Student: The target is a mobilization protein from Lachnospiraceae, possibly just one domain of it: MNQSKDVRNIQKKFKINKAEEILLTQRINKSGLTASEYIRQSVLHDNPVAVIDKANIIIPQLADISSLTNDLLDCDTLPPDQRDIVNLIQKGVLELWQSLSK

The starting design is a 67-residue minibinder: SLSEEVKSELRKFLKEEFGPKDPELYKLFEEAFDSLDKGPFSDSDILLLAVAFEAYLENLIEELKKQ

Computed backbone of the complex, before any changes:
Amino acid sequence: MNQSKDVRNIQKKFKINKAEEILLTQRINKSGLTASEYIRQSVLHDNPVAVIDKANIIIPQLADISSLTNDLLDCDTLPPDQRDIVNLIQKGVLELWQSLSK
Amino acid sequence: SLSEEVKSELRKFLKEEFGPKDPELYKLFEEAFDSLDKGPFSDSDILLLAVAFEAYLENLIEELKKQ
Repeated sequence: MNQSKDVRNIQKKFKINKAEEILLTQRINKSGLTASEYIRQSVLHDNPVAVIDKANIIIPQLADISSLTNDLLDCDTLPPDQRDIVNLIQKGVLELWQSLSK
Repeated sequence: SLSEEVKSELRKFLKEEFGPKDPELYKLFEEAFDSLDKGPFSDSDILLLAVAFEAYLENLIEELKKQ
């Protein structure tokens, strides 16, 4: 009775598609938190609200991937077979970017 | 071309990283890789490929740090 205002007993529901579920699951797994805890921390932080669609979520991620590939390609210790894979990923990012720009 | 051999390497990594933990997720990654050759890309294909690329690169960076 004394804990009624501290009890988490209110449910909110939202719908996500398959790709959104995958990204959320990966982020939850990386965090080491439960799904409920991860979502609460991500939503209840005092951050500016952004208008979110799939392109706006994906574009910053593609920019990060491009930066990672450039850093790796500048690394002298990157083995040649791994360098080939990094070049493929960089080409793949450009293809995905072009698809989004349509 | 060489992209098939390199795609095989990325698929091997994804199978090892996600296969035991989430076989259904691995299957979705495979479907997204098939889309690379065929287009047009759905939004979910783009997100899956981006997640796969980032996971591979992060693992590679960690391996390079161990040298």

Where do they meet?

Tutor: The structures and binding outcomes here all come from computation, not measurement. The site is a largely hydrophobic, helical surface running from about K54 to L100 of the target. The binder lays its third helix along it, with its first helix and a loop alongside. Each trial makes one mutation in the template, meaning the best design so far.

Student: The first trial is L10N. Binder L10, in helix 1, only grazes target I89. Does the mutation weaken or strengthen the predicted grip?

Tutor: It weakens it greatly, and the complex can no longer be modelled with confidence. So slight a contact hardly explains that. The leucine may support the binder's own helical packing, which a polar asparagine would disturb.

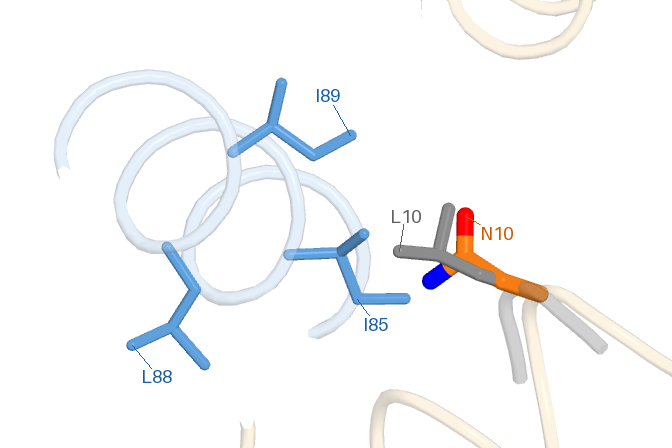
L10N near target I85, L88 and I89, with the old side chain gray, the new one orange and target residues blue. Throughout, dashed lines are the polar contacts of just the one model drawn; only those that persist from model to model count as bonds in the text.

Student: Binder L57, in helix 3, rests against target L68, T69, L72 and I89. Would L57A be worth keeping?

Tutor: No, predicted binding declines sharply, and no reliable arrangement of the pair emerges. Alanine suits a helix, but its methyl group is probably too small to fill the hydrophobic space between those target residues.

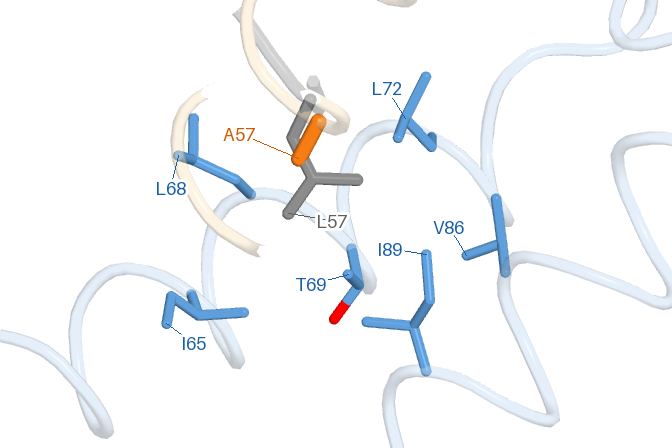
L57A among target I65, L68, T69, L72, V86 and I89.

Student: Binder E63, late in helix 3, has no lasting contact with the target. Is E63T an improvement?

Tutor: No, predicted binding is neither better nor worse. Threonine stays clear of the target too, which probably explains the indifference. Elsewhere, binder D43 picks up target I58, to no evident benefit.

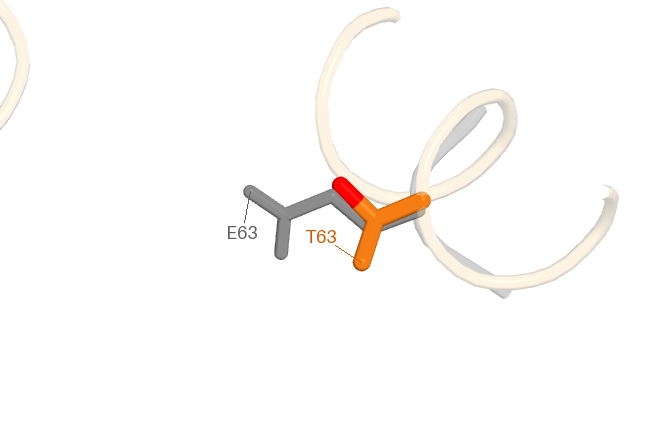
E63T, with the old binder laid onto the new pose and no target residue near enough to draw.

Student: Binder E58, in the same helix, also lacks a steady partner. Does E58F make a better binder than the template?

Tutor: No, they are predicted to be on par. The phenylalanine does reach target L68, but a ring at the rim of the site may stay too exposed to add much.

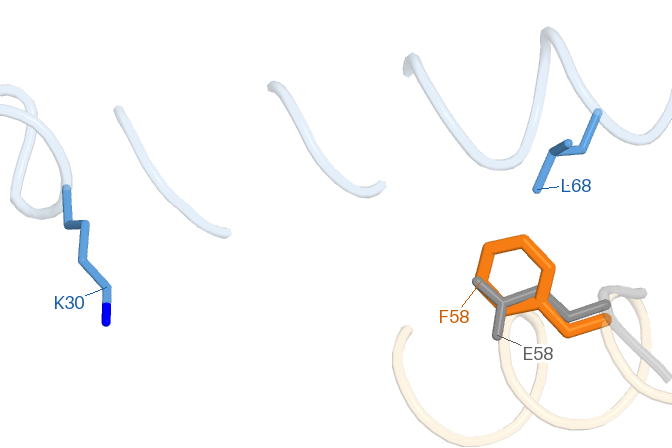
E58F near target K30 and L68.

Student: Binder F41, in the loop before helix 3, lies against target L96 and S99. Does F41W loosen or tighten the grip?

Tutor: Neither, the predicted grip is essentially unchanged. Tryptophan keeps L96 and exchanges S99 for target E95, while binder E5 gains target I85. The larger ring seems to shift the contact without improving it.

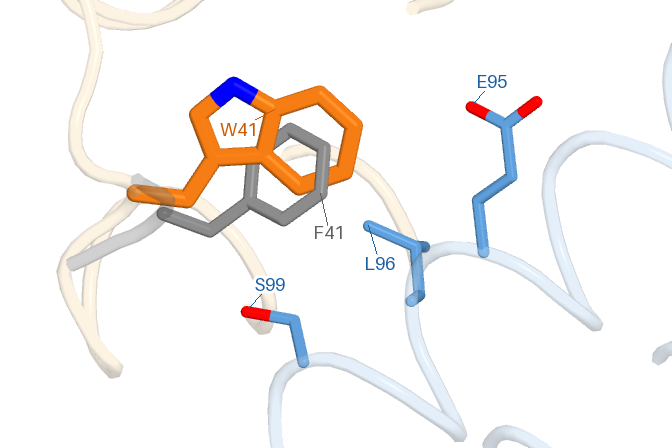
W41 replacing F41 beside target E95, L96 and S99.

Student: Binder E54, in helix 3, hydrogen-bonds to target Q61 and leans on I65. Would E54Q be worth adopting?

Tutor: Not especially; computed binding barely changes. Glutamine has the same reach and preserves both interactions, so the negative charge appears dispensable.

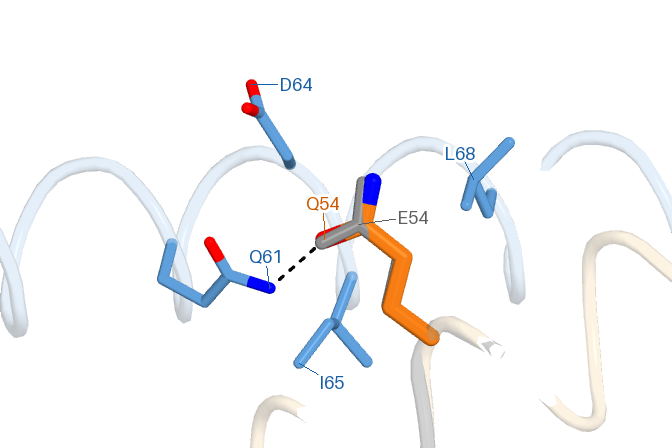
E54Q with target Q61, D64, I65 and L68, the old binder laid onto the new pose.

Student: Binder L49, also in helix 3, sits against target L96. Does L49F improve binding?

Tutor: No, the prediction comes out level. Although phenylalanine is larger, it only brushes L96. Presumably the flat ring does not put its extra bulk where the target can use it.

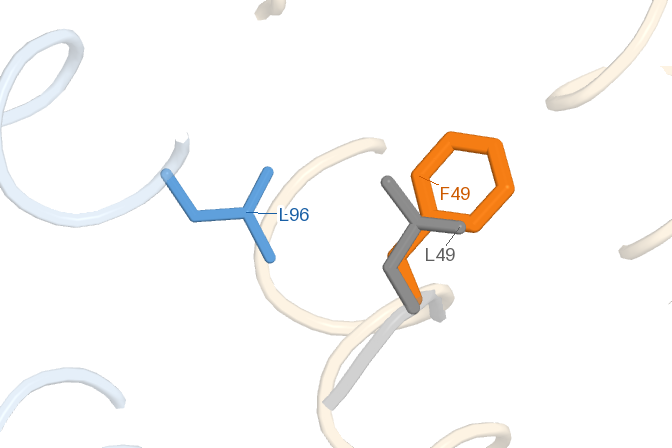
L49F beside target L96.

Student: Binder E24, in helix 2, makes no consistent target contact. Is the E24Q version better than the template?

Tutor: No, the two are expected to bind about equally. Glutamine finds no regular partner either, so the charge here seems to matter little.

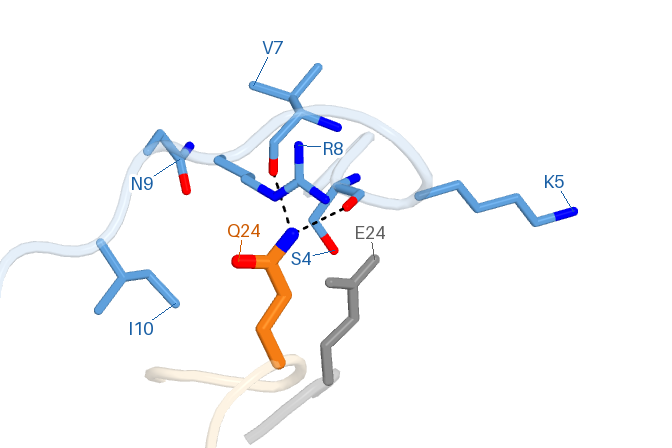
E24Q near target S4, K5, V7, R8, N9 and I10, with the old binder laid onto the new pose.

Student: Back at binder E54, with its hydrogen bond to target Q61 and its contact with I65, does E54D weaken or strengthen the hold?

Tutor: Neither, according to the prediction. Aspartate, one carbon shorter, still meets I65 but loses the hydrogen bond. That suggests the bond contributes little overall, perhaps because water can satisfy these polar groups nearly as well.

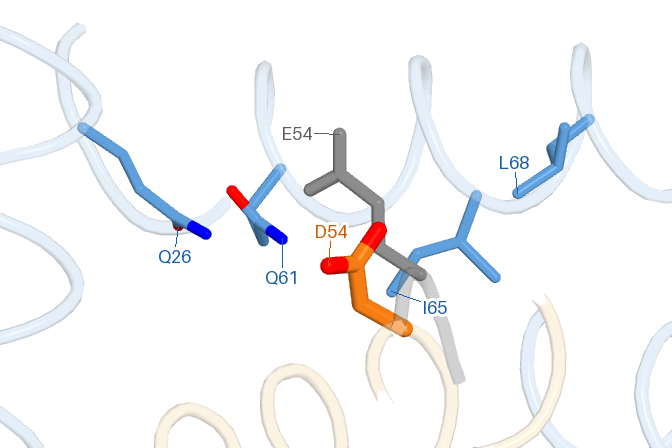
E54D near target Q26, Q61, I65 and L68.

Student: Would F41Q be worth keeping, given that the binder's phenylalanine touches target L96 and S99?

Tutor: Not particularly; predicted binding hardly moves. Glutamine gives up that packing and hydrogen-bonds to S99, while binder D43 gains target I58. Since phenylalanine, tryptophan and glutamine fare alike, this loop position seems to accept either aromatic or polar contact.

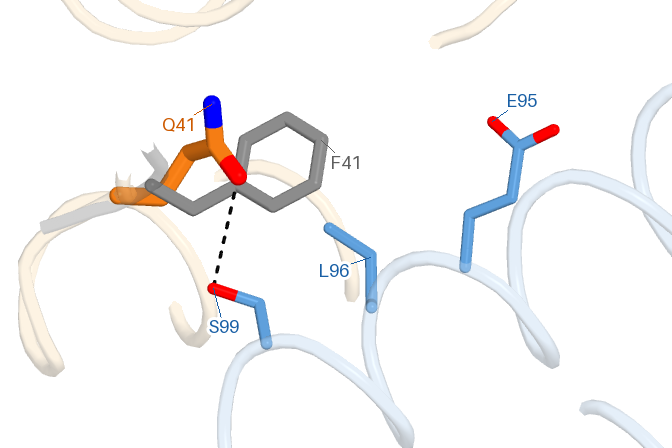
F41Q alongside target E95, L96 and S99.

Student: Q67, at the binder's C-terminus, just skims target T77. Does Q67S represent an improvement?

Tutor: No, modelled binding is about the same. Serine has no steady contact, and binder D43 loses its packing against target K54. A glancing touch from a chain end probably offers little to lose.

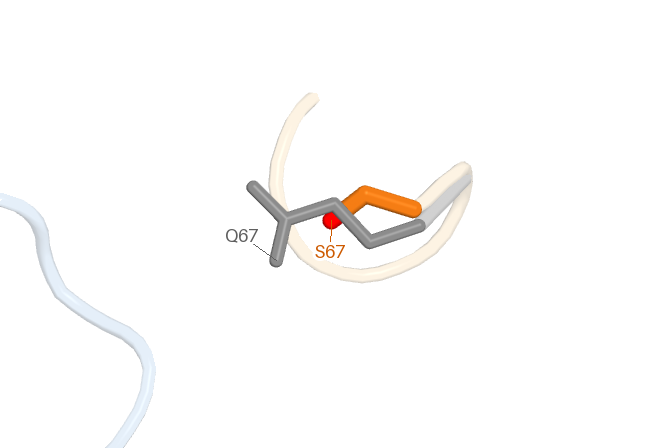
Q67S, with the old binder laid onto the new pose and no target residue within drawing range.

Student: At the other end of the binder, S3 lightly touches target L88. Is the S3H version the better binder?

Tutor: No, it is predicted to match the template. Histidine settles against L88, and the backbone of binder F41 gains a hydrogen bond to target S99. These additions may be too peripheral to count.

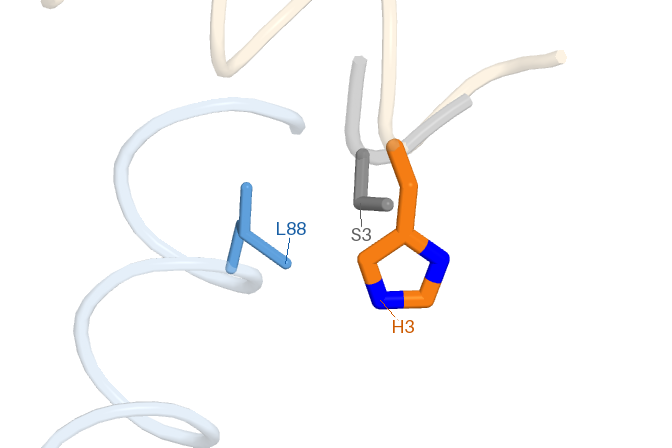
S3H next to target L88.

Student: Returning to binder L49 and its contact with target L96, does L49I weaken or strengthen the grip?

Tutor: It strengthens the predicted grip, and L49I becomes the template. Isoleucine still packs against L96, which now also meets binder L36 and no longer meets F41. Isoleucine is the same size as leucine but branches closer to the backbone, which may let the binder fit better around L96. As phenylalanine brings no gain here, shape probably matters more than bulk.

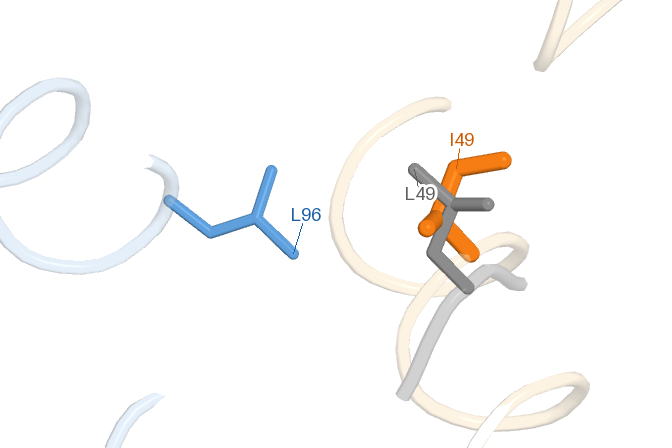
L49I beside target L96.

Student: Binder L64, near the end of helix 3, contacts target L78. If L64F were added to the new template, would it be worth keeping?

Tutor: No, predicted binding declines, so leucine stays. The ring touches target C75 and T77 as well as L78, but binder L60 loses L72 and L78. The bulkier residue probably props this end of the helix away from the target, trading useful hydrophobic packing for shallower contacts.

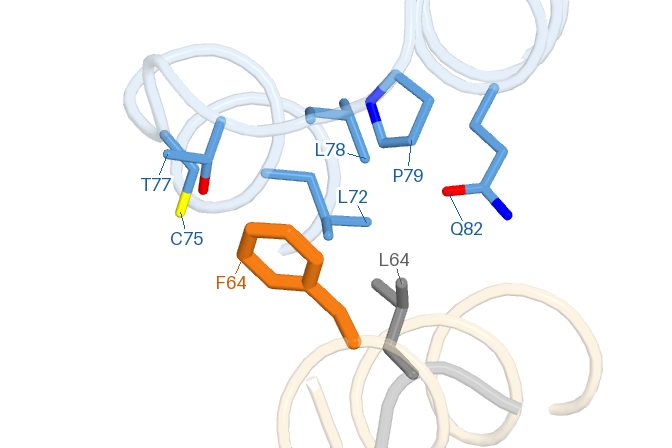
L64F with target L72, C75, T77, L78, P79 and Q82.

Student: In the current template, binder L28 in helix 2 rests on target K18. Is L28E an improvement?

Tutor: No, it is predicted to be neither better nor worse. Glutamate could in principle pair with the lysine, but it makes only faint contact and no salt bridge. This spot, outside the main site, seems to contribute little with either residue.

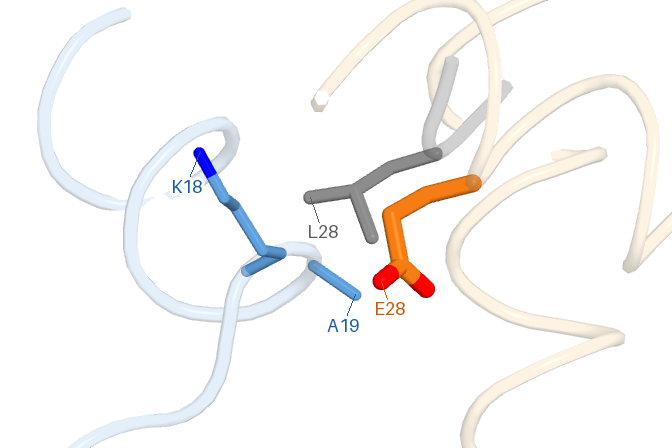
L28E near target K18 and A19.

Student: Binder S44, early in helix 3, grazes target A19. Does S44T bind better than the template?

Tutor: No, they are on par in the predictions. Threonine touches A19 just as lightly, so its extra methyl group apparently finds nothing to fill.

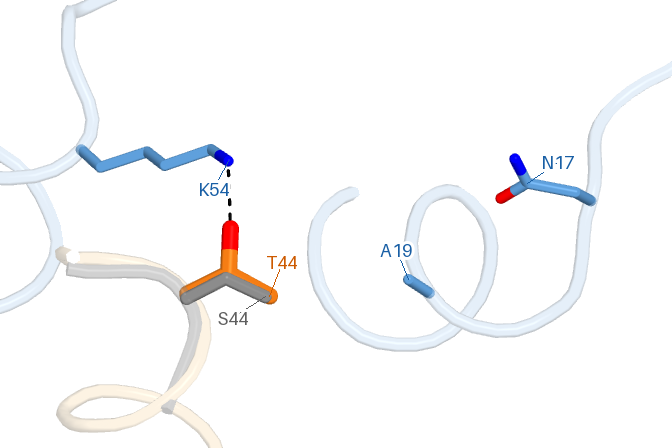
S44T near target N17, A19 and K54.

Student: With I49 in place, binder E54 forms a salt bridge to target K30, hydrogen-bonds to Q61 and packs against I65, while lying near the like-charged D64. Does E54D weaken or strengthen the grip in this setting?

Tutor: Neither, the expected grip is essentially unchanged. Aspartate loses both polar interactions and only brushes target Q61, I65 and L68, while binder L36 loses target L96. Relief from repulsion by D64 might offset some of that, but the earlier results at this position suggest that its polar contacts simply carry little weight.

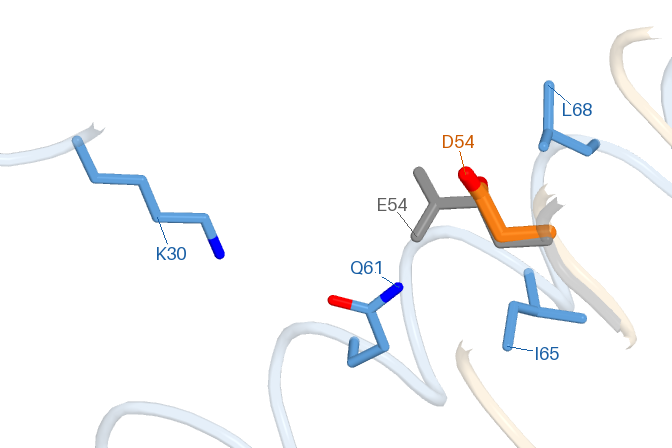
E54D in the I49 template, with target K30, Q61, I65 and L68.

Student: Binder E9, in helix 1, lies against target I85. Would E9Y be worth keeping?

Tutor: Not especially; computed binding barely shifts. Tyrosine meets the same I85, and binder Y56 gains a hydrogen bond to target Q82. The ring seems to do little more than the carbon stretch of glutamate already does.

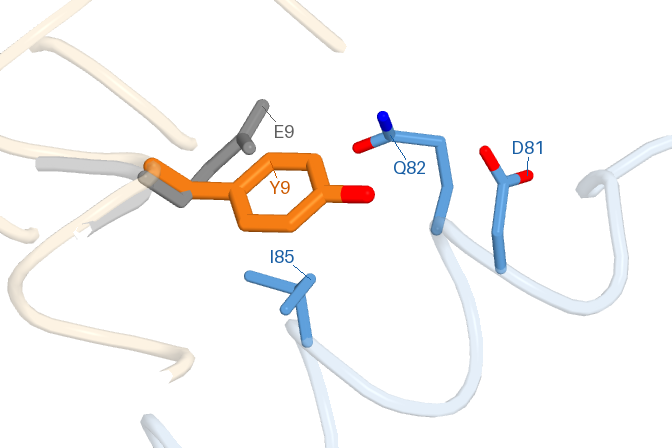
E9Y near target D81, Q82 and I85.

Student: Binder D43, at the start of helix 3, contacts target K54 and I58 in this template. Does D43Y represent an improvement?

Tutor: Yes, a predicted improvement, and it is carried forward. Tyrosine keeps K54 and I58 and extends to target I52 and L100. An aromatic ring probably suits those hydrophobic side chains, and the carbon stem of the lysine, better than a short, charged aspartate does.

Helix 1 also shifts its contacts. Binder V6 moves from target L88 and I89 to K91, E9 moves from I85 to L88, and L10 now packs against L88. That rearrangement may contribute as well.

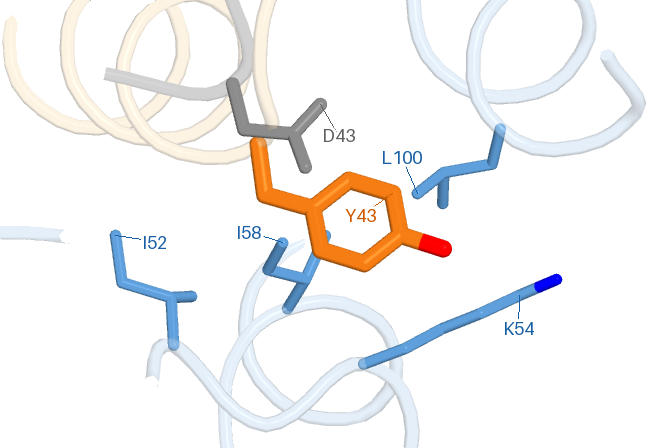
D43Y among target I52, K54, I58 and L100.

Student: Which design comes out best overall?

Tutor: The one combining L49I and D43Y. It is predicted to bind far better than the starting design, and its interface is modelled with confidence.

Its sequence is: SLSEEVKSELRKFLKEEFGPKDPELYKLFEEAFDSLDKGPFSYSDILLIAVAFEAYLENLIEELKKQ

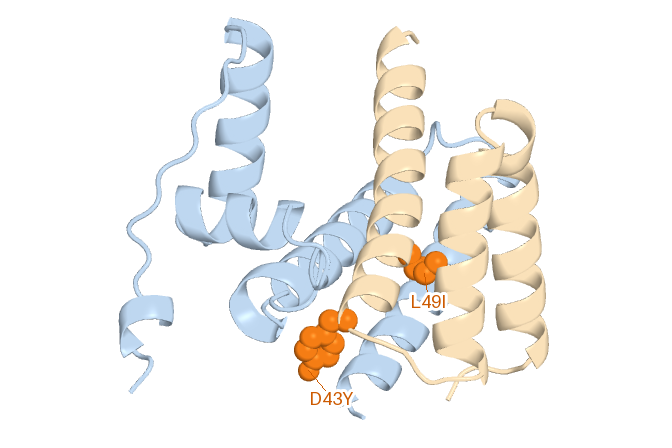
The whole final complex, with the target pale blue, the binder pale orange and the side chains that differ from the start as orange spheres.

Student: So what does this target want from a binder?

Tutor: The predictions favor a well-fitted hydrophobic stripe along the binder's third helix. At one end, an aromatic side chain at binder position 43 covers target I52, K54, I58 and L100. At position 49, isoleucine suits target L96 better than leucine or phenylalanine does. Further along, binder L57 sits against target L68, T69 and I89, and appears to need a substantial hydrophobic side chain.

Binder I46, L47, A50, F53, Y56, L60 and I61 complete the stripe, with F53 nestled among target I65, I89, G92, V93 and L96. Their importance is inferred from contacts alone, since no trial changes them. In helix 1, the predictions favor keeping binder L10, which ends up against target L88 and G92.

Binder positions 41 and 54 tolerate the replacements tried, and extra contacts or altered charges around the rim bring little predicted gain. The things to avoid are shrinking L57 to alanine, putting a polar residue such as asparagine in place of L10, and adding a bulky ring at position 64, where it appears to cost the neighboring L60 its hold on the target.